# An antibody Fv against a Chloroflexota methyltransferase

The target is a class I SAM-dependent methyltransferase from Chloroflexota, possibly one domain of a larger protein. The site combines a helix bearing exposed leucines, strands with both charged and nonpolar side chains, and the adjoining loops.

Target sequence: MVHALSEARRALRPGGRLIDLRPTMRNRRVELDLAGATLFLGEIDSSCTFSDHVAANASLDAALAAGDIRLEHKTAFAYVTDLDSLADLREFEAGFRRSVMPESIYEQIRLLTADETEDFLIRVRREIMIARYRRMPDTVLTESQ

Starting Fv: VH: QVQLQQSRAELARPGASVKMSCKASGYTGKLFVVQWVKQRPGQALEWIGYIVSGPGFIKNNQKFKDKATLTADKSSSTAYMQLSSLTSDDSAVYYCARSESYRDYWGQGTTLTVSS VL: DIVLTQSPAILSVTPGDSVSLSCRASQSISFELHWYQQRSHESPRLLITYANELASGIPSRFSGNGSGTDFTLNINSVETEDFGMYFCQQDDSDNPTFGGGTKLEIK

Predicted starting complex, target first:
């Protein structure tokens, strides 16, 4: 990561911008809207991806400390996916590469929706981070000492 | 318009059990979801758990697992909470509540006093 | 359990003042932080959900911000009906927890 960031800095002109847009290290929340209520059912386990995030964060921190980039803005927002059925949730899970859907989430939805014609909505909430950095000019070294 | 009406204040002795109720009105669905919350004077609110009527699905705060038993009667739109093996620590106001996405509804509270 | 620490414990103000109430979580709870008001001898009522979204029927002088561990409830131009207790609550875990509260009282 530190090497990759150094290469990106060399490719950017001084004053250029770097946008870091990615999920945070928060697992996605699965909620059920049923009969007007919102019920938290559990999290999608994405912990296998966290080492990549730690490495990326460490590289950015190093570049900030070295003065190679400056943070201009950082914020987060919630990204919400609405699913109308267990079949849709199954299809959503089928797209996972390194994440795991706990079986207990499916079990809770089956139980909560088994005997009813009430409409329900499955919500998957994800925290997304966005940060904007500026590439700083190279520092001119002096010969003193 | 949902309204939650709770049962009257209770006075009980240590070791006894009490059962309090929360009746929903103005609710048109076949299911209702009711949460229960404890408030002792000068202390933070404590979440006890919730019940979904129809299926009888219950989620509990582990602290209250053996203290509070949640039930519901779908036909009367009434949720119940039974507190067992009462001690003075159970003296509190107990609220029932229903949370919707951007709106909540709370009962007026039921005061439980446990005294010897 | 996730601990929510509210500060200050008591905030004395004059109607018309603008104030900020703090809630700090012992670990990141993302946006899963909600604010409640409880007036004396009344039930709680929801003010802010998901850290920064105004509840239905709540006046726009109330607002919330923050994410992760540090959250703020803002009351712009306090009115006499605003005096009472304010609680934050998290539901990022299987066991929702509440802060100890901030009492907003008349100076």
């Amino acid at each position: 990561m530190v090497h990759a960031l150094s290469e990106a800095r060399r490719a950017l002109r001084p004053g250029g911008r770097l946008i870091d847009l990615r999920p945070t290290m928060r697992n996605r929340r699965v909620e059920l809207d049923l009969a007007g209520a919102t019920l938290f059912l559990g999290e999608i386990d994405s912990s296998c991806t966290f080492s990549d995030h730690v490495a990326a964060n460490a590289s950015l921190d190093a570049a900030l400390a070295a003065g190679d980039i400056r943070l201009e803005h950082k914020t987060a927002f919630a990204y919400v996916t609405d699913l109308d059925s267990l079949a849709d949730l199954r299809e959503f899970e089928a797209g996972f590469r390194r994440s795991v859907m706990p079986e207990s989430i499916y079990e809770q939805i089956r139980l909560l929706t088994a005997d009813e014609t009430e409409d329900f909505l499955i919500r998957v909430r994800r925290e997304i981070m966005i940060a904007r950095y500026r590439r700083m000019p190279d520092t001119v070294l002096t010969e003193s000492q | 318009q949902v309204q939650l009406q709770q049962s009257r204040a209770e006075l009980a002795r240590p070791g006894a059990s009490v059962k309090m109720s929360c009746k929903a009105s103005g609710y048109t669905g076949k299911l209702f979801v009711v949460q229960w919350v404890k408030q002792r004077p000068g202390q933070a609110l404590e979440w006890i758990g919730y019940i979904v009527s129809g299926p009888g699905f219950i989620k509990n705060n582990q602290k209250f697992k053996d203290k509070a038993t949640l039930t519901a009667d779908k036909s009367s739109s009434t949720a119940y909470m039974q507190l067992s093996s009462l001690t003075s620590d159970d003296s509190a106001v107990y609220y029932c509540a229903r949370s919707e996405s951007y709106r909540d509804y709370w009962g007026q509270g039921t005061t439980l006093t446990v005294s010897s | 359990d996730i601990v929510l620490t509210q500060s200050p414990a008591i905030l004395s103000v004059t109607p018309g003042d603008s104030v900020s109430l703090s809630c700090r979580a012992s670990q990141s709870i993302s946006f899963e932080l909600h604010w409640y008001q409880q007036r004396s001898h009344e039930s709680p009522r929801l003010l802010i959900t998901y850290a920064n979204e105004l509840a239905s029927g709540i006046p726009s002088r109330f607002s919330g911000n923050g994410s992760g561990t540090d959250f703020t409830l803002n009351i712009n131009s306090v009115e006499t009906e605003d005096f009472g207790m304010y609680f934050c609550q998290q539901d990022d875990s299987d066991n929702p927890t509440f802060g100890g509260g901030t009492k907003l009282e008349i100076k």

Residues are numbered sequentially along each chain, not by an antibody convention. All structures, and all verdicts on whether a replacement strengthens, weakens or maintains binding, come from computation rather than experiment. Each candidate is built from and compared with the working design, the best one so far.

## CDR-H2 and the target's leucines

The first candidate, heavy-chain V52S, replaces a valine that rests against target Leu112. It is predicted to be very harmful. No reliable bound arrangement emerges, probably because the small, polar serine cannot cover the leucine as valine does.

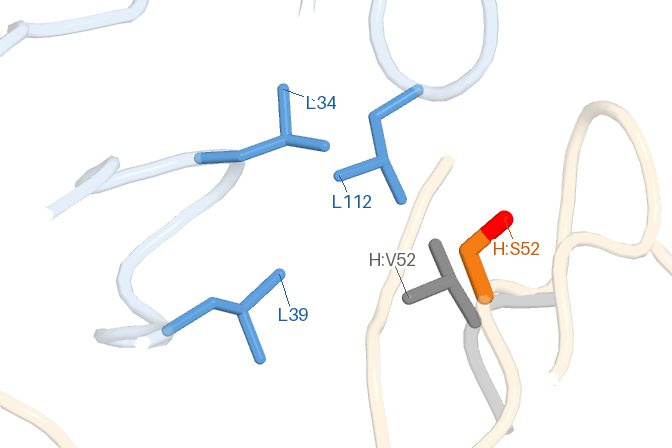
Heavy-chain V52S is shown with target Leu34, Leu39 and Leu112, with the old side chain gray, the new one orange and target residues blue. In every panel, a dashed line is a polar contact in that particular model; the description keeps to bonds found in a majority of the models.

Heavy-chain Y50G removes an aromatic ring that lies on target Leu39. The replacement is predicted to be harmless, though no improvement, so the tyrosine stays. Glycine makes no lasting contact, but heavy-chain Pro55 now meets target Leu111, heavy-chain Ser101 hydrogen-bonds to target Arg123, and light-chain Ser30 touches target Arg26. These gains may offset the lost ring.

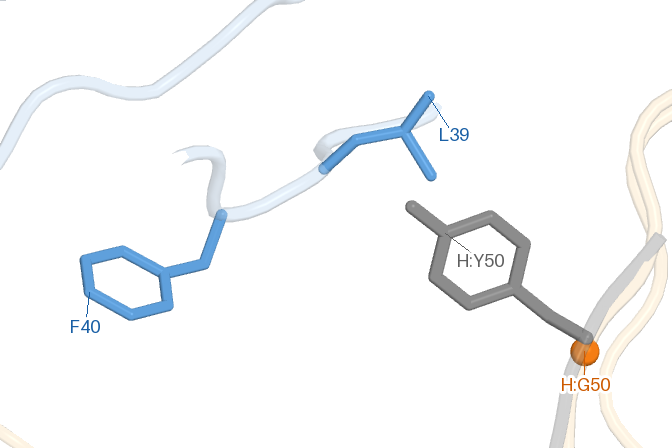
Heavy-chain Y50G is shown with target Leu39 and Phe40.

The next candidate pairs heavy-chain F57L with light-chain S30V. The phenylalanine covers target Gln108, Leu111 and Leu112, while the serine hydrogen-bonds to target Glu127. Together the replacements are predicted to be very harmful, and the Fv's placement becomes uncertain. Leucine offers less flat surface and valine has no hydroxyl, so either could be responsible.

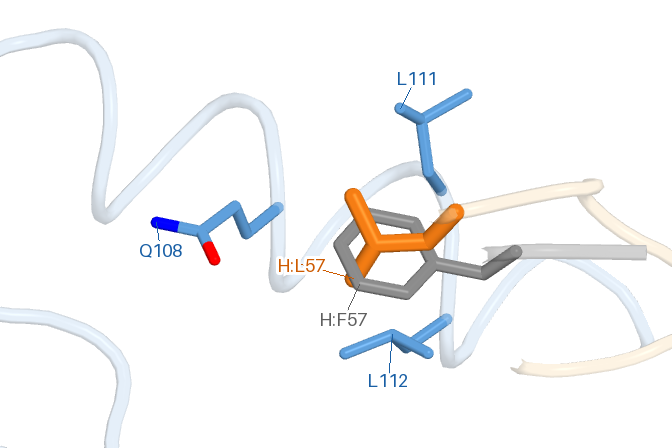
Heavy-chain F57L is shown with target Gln108, Leu111 and Leu112.

Heavy-chain F57N changes the same ring, this time alongside light-chain S93G, at a serine that only grazes target Arg29 and Phe40. The pair is also predicted to be very harmful, with no dependable model of the complex. A polar amide seems a poor partner for two leucines, although the flexibility of the new glycine could contribute.

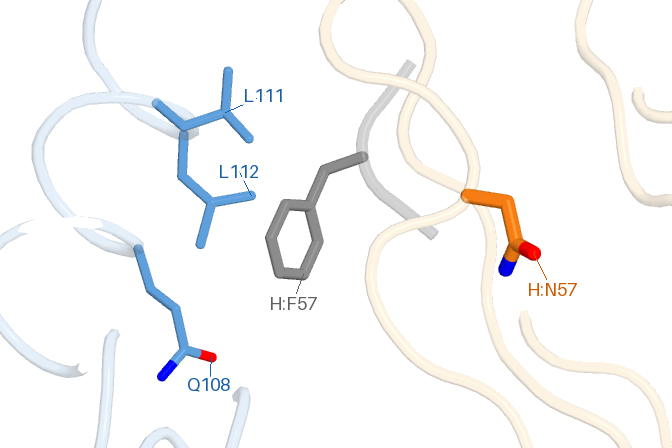
Heavy-chain F57N, superimposed on the working design's pose, is shown with target Gln108, Leu111 and Leu112.

## CDR-L1 and its surroundings

Light-chain F31M replaces a ring that sits against target Ala76 and Phe77. This is predicted to be harmful, and the new contacts cannot be assigned with confidence. Since methionine is also nonpolar, the rigid, flat shape of phenylalanine may be what suits this strand.

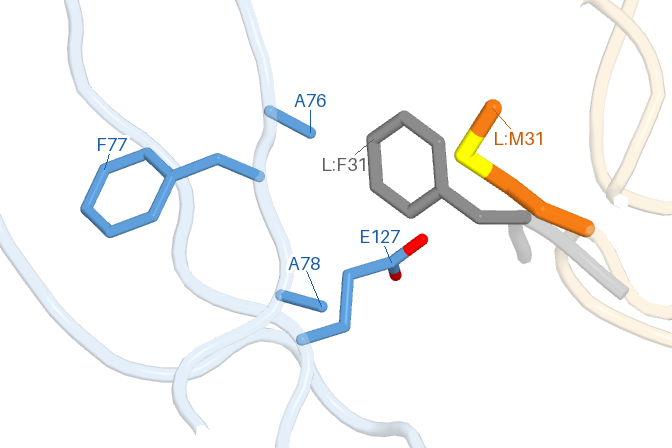
Light-chain F31M is shown with target Ala76, Phe77, Ala78 and Glu127.

In light-chain S28Y, the original serine hydrogen-bonds to target Arg26 through its backbone. The replacement is predicted to be harmless, with no clear gain, and is not carried forward. Tyrosine keeps that bond, lies against target Arg26 and Glu127, and hydrogen-bonds to the glutamate; heavy-chain Pro55 also reaches target Leu112. The position evidently has room, but why the added contacts bring no benefit is unclear.

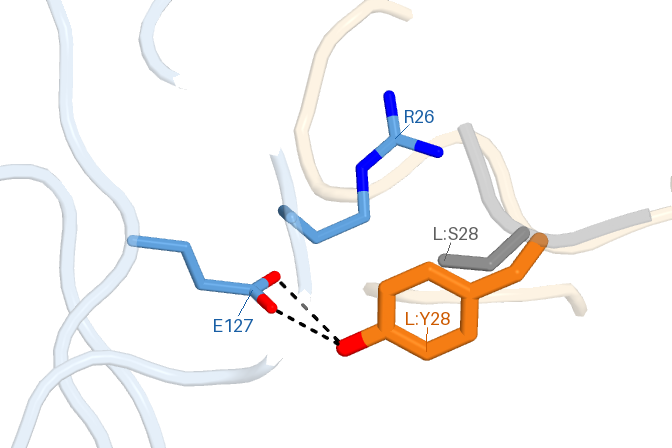
Light-chain S28Y is shown with target Arg26 and Glu127.

Heavy-chain G54Y and light-chain S30N come together, altering a glycine with no stable target contact and the serine bonded to target Glu127. The combination is predicted to be very harmful and yields no trustworthy pose. Asparagine can donate hydrogen bonds, but perhaps not with serine's short reach. This candidate alone cannot separate the two replacements.

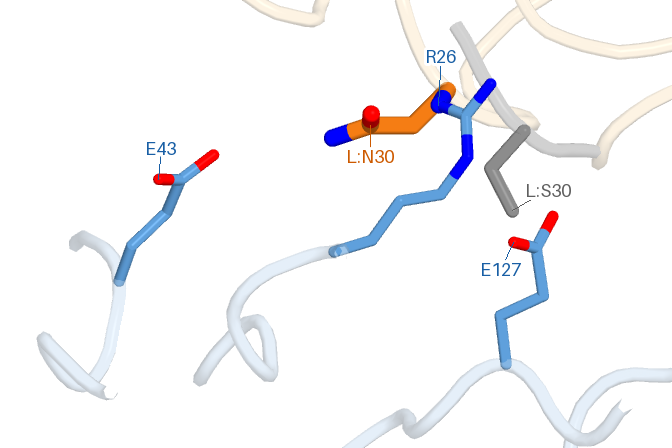
Light-chain S30N is shown with target Arg26, Glu43 and Glu127.

Light-chain S30Y changes that serine, the partner of target Glu127, by itself. The replacement is predicted to be very harmful, leaving the binding geometry unresolved. Tyrosine carries its hydroxyl much farther from the backbone. Taken with the valine and asparagine candidates, this suggests a need for a hydrogen-bond donor of serine's size.

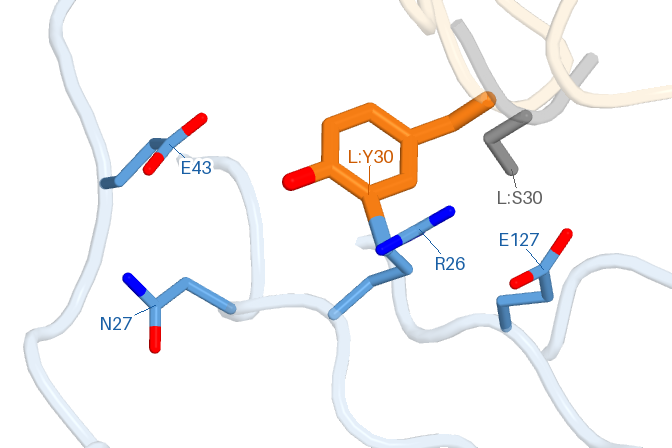
Light-chain S30Y is shown with target Arg26, Asn27, Glu43 and Glu127.

## The acidic loop and the arginine cluster

Heavy-chain K30H and P55M replace a lysine whose backbone hydrogen-bonds to target Glu118 and a proline that brushes target Leu111 and Leu112. The pair is predicted to be harmful, and no convincing complex results. Histidine gives up most of the positive charge near an acidic loop, while methionine lifts proline's restraint on CDR-H2. Either might matter.

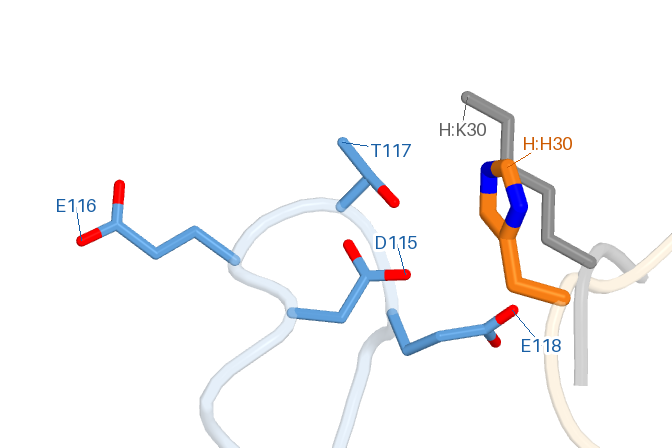
Heavy-chain K30H is shown with target Asp115, Glu116, Thr117 and Glu118.

Another candidate combines heavy-chain S99P with light-chain D92E. The serine skims target Gly36, Ala37 and Thr38; the aspartate forms salt bridges with target Arg26 and Arg29, close to the like-charged target Glu43. These replacements are predicted to be very harmful, and the model settles on no clear pose. A longer acid could misalign the bridges, or proline could distort CDR-H3.

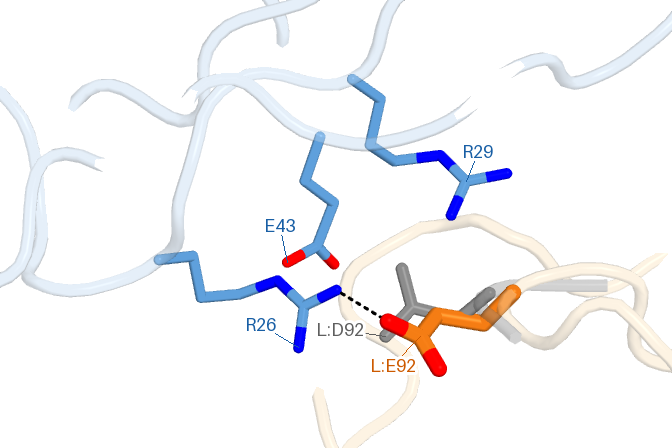
Light-chain D92E is shown with target Arg26, Arg29 and Glu43.

Heavy-chain L31I and V52I both preserve nonpolar character. The leucine touches target Leu34 and Glu118, also bonding to the latter through its backbone, and the valine contacts target Leu112. Jointly they are predicted to be very harmful, with the Fv no longer confidently docked. Branching next to the backbone at position 31, or an extra carbon at position 52, may spoil a close fit.

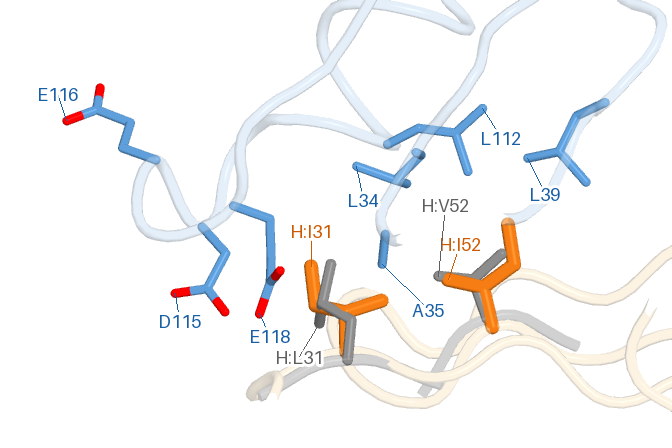
Heavy-chain L31I and V52I are shown with target Leu34, Ala35, Leu39, Leu112, Asp115, Glu116 and Glu118.

Heavy-chain L31K changes the same leucine beside target Leu34 and Glu118, and is paired with heavy-chain G54Y at the glycine lacking a steady partner. This candidate is predicted to be helpful and becomes the working design. Lysine retains leucine's contacts, adding a salt bridge to target Asp115 and a hydrogen bond to the backbone of target Leu112. Tyrosine lies against Asp115 too, while heavy-chain Pro55 gains target Leu111 and light-chain Ser30 gains target Arg26.

Lysine's unbranched stem and charged tip plausibly suit this boundary between nonpolar and acidic surfaces, though the credit belongs to the pair. Because tyrosine is accommodated here, light-chain S30N becomes the likelier cause of the loss in the earlier G54Y candidate.

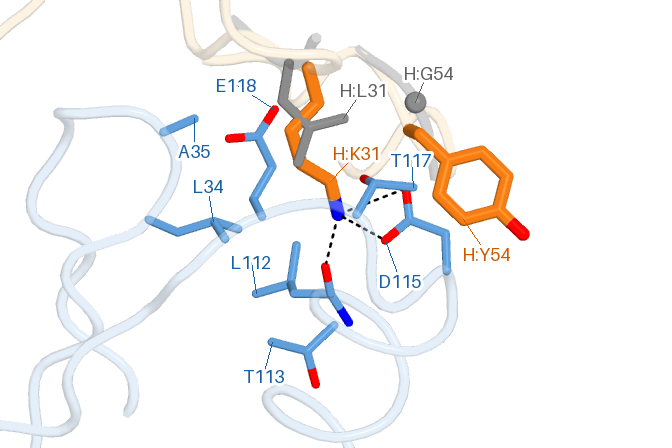
Heavy-chain L31K and G54Y are shown with target Leu34, Ala35, Leu112, Thr113, Asp115, Thr117 and Glu118.

Light-chain E32Q neutralizes a glutamate that leans on target Arg29 and forms salt bridges with it and target Arg125, while lying near target Glu31. The replacement is predicted to be very helpful and joins the working design. Glutamine stays against Arg29 but forms neither bridge. Light-chain Tyr50 switches its hydrogen bond from Glu31 to Arg125, and light-chain Asp94 meets target Phe40. Heavy-chain Ser101 loses a bond to target Thr38, and light-chain Phe31 loses contact with target Glu127.

Repulsion from Glu31, together with the cost of stripping water from a charge, probably outweighs the two bridges. A salt bridge has to be judged with its neighbors.

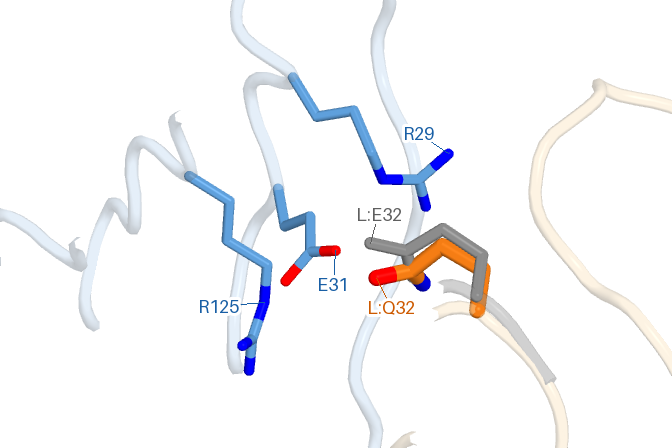
Light-chain E32Q is shown with target Arg29, Glu31 and Arg125.

## The heavy-chain loops along Leu34 to Phe40

Heavy-chain K30L and K59Y remove two lysines. The first touches target Thr117 and bonds through its backbone to target Glu118; the second hydrogen-bonds to target Gln108 and the backbone of target Phe40. The candidate is predicted to be harmful and is set aside. Leucine preserves both contacts, whereas tyrosine holds none, and heavy-chain Ser101 gains a bond to target Arg123. The lost Lys59 bonds are the most apparent explanation, but removing charge at position 30 may also count.

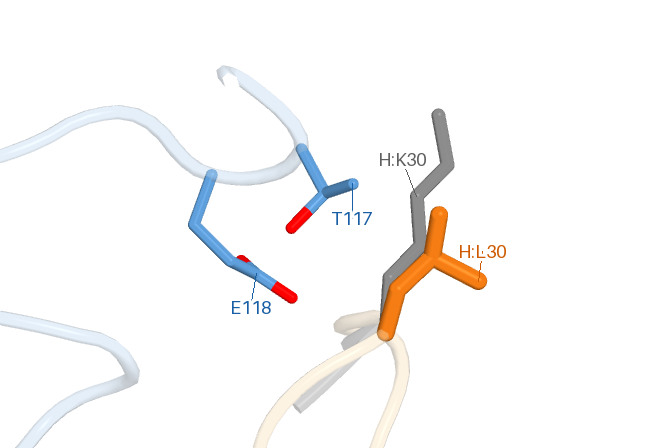
Heavy-chain K30L is shown with target Thr117 and Glu118.

Heavy-chain Y27V and V33T replace a tyrosine in marginal contact with target Ala35 and Glu118 and a valine resting on target Ala37. They are predicted to be harmless, and the working design remains unchanged. The new valine has no regular partner. Threonine, shaped much like valine, keeps the Ala37 contact and adds a backbone-to-backbone bond with Ala35. Heavy-chain Pro55 reaches target Leu112, while heavy-chain Lys30 exchanges its Thr117 contact and backbone bond for packing against Glu118. These shifts appear to balance.

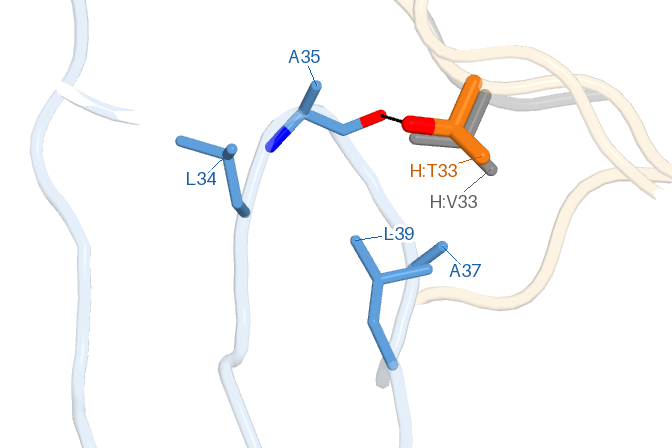
Heavy-chain V33T is shown with target Leu34, Ala35, Ala37 and Leu39.

Heavy-chain E100P and light-chain D91T remove two acids, one lying on target Gly36 and the other bonded through its backbone to target Arg29. The pair is predicted to be helpful and is adopted. Both contacts persist. Heavy-chain Lys74, in the framework, forms a salt bridge with target Asp115, and light-chain Tyr50 regains its bond to target Glu31. Heavy-chain Lys30 loses its Thr117 contact and backbone bond to Glu118, and light-chain Asp94 leaves target Phe40.

Neither acid forms a salt bridge with the target, so shedding their charges may ease burial, and proline may steady CDR-H3. Their separate contributions are unknown.

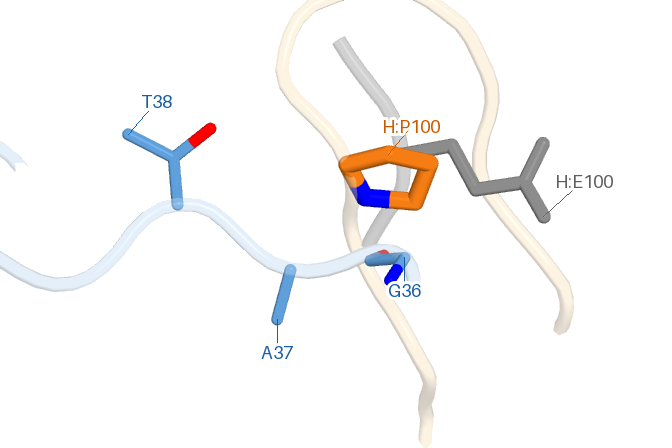
Heavy-chain E100P is shown with target Gly36, Ala37 and Thr38.

## What the target wants from a binder

The best design carries heavy-chain L31K, G54Y and E100P with light-chain E32Q and D91T. Its modelled interface is confident, and it is predicted to bind far better than the starting Fv.

Final Fv: VH: QVQLQQSRAELARPGASVKMSCKASGYTGKKFVVQWVKQRPGQALEWIGYIVSYPGFIKNNQKFKDKATLTADKSSSTAYMQLSSLTSDDSAVYYCARSPSYRDYWGQGTTLTVSS VL: DIVLTQSPAILSVTPGDSVSLSCRASQSISFQLHWYQQRSHESPRLLITYANELASGIPSRFSGNGSGTDFTLNINSVETEDFGMYFCQQTDSDNPTFGGGTKLEIK

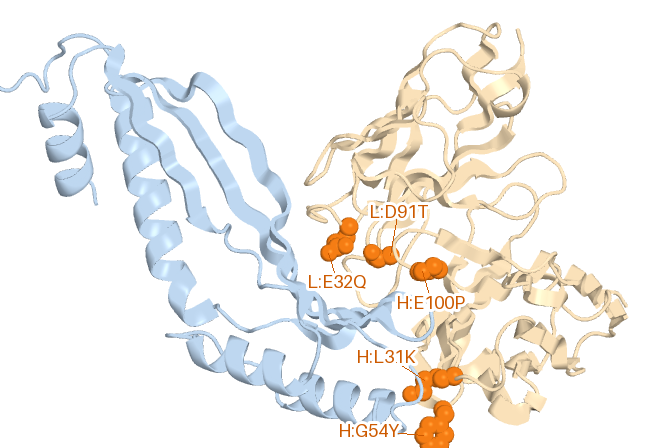
The final complex is shown with the target pale blue, the binder pale orange and the side chains that differ from the start as orange spheres.

On the heavy chain, the predictions favor Val52 and Phe57 as nonpolar cover for the helix around target Leu112. They also favor the pairing of Lys31 and Tyr54 at target Asp115, and retaining Lys59 to bond with the target backbone at Phe40. Heavy-chain Tyr50 appears dispensable, and positions 27 and 33 tolerate valine and threonine together.

On the light chain, they favor a small donor, Ser30, for target Glu127, the aromatic Phe31 over target Ala76 to Ala78, and Asp92 at target Arg26 and Arg29. Neutral Gln32 is preferred beside target Glu31, as is the uncharged combination of light-chain Thr91 and heavy-chain Pro100.

The predictions argue against an acid at light-chain position 32, bulk at light-chain position 30, and small polar residues facing the helix's leucines. Even conservative replacements call for caution where the fit is close.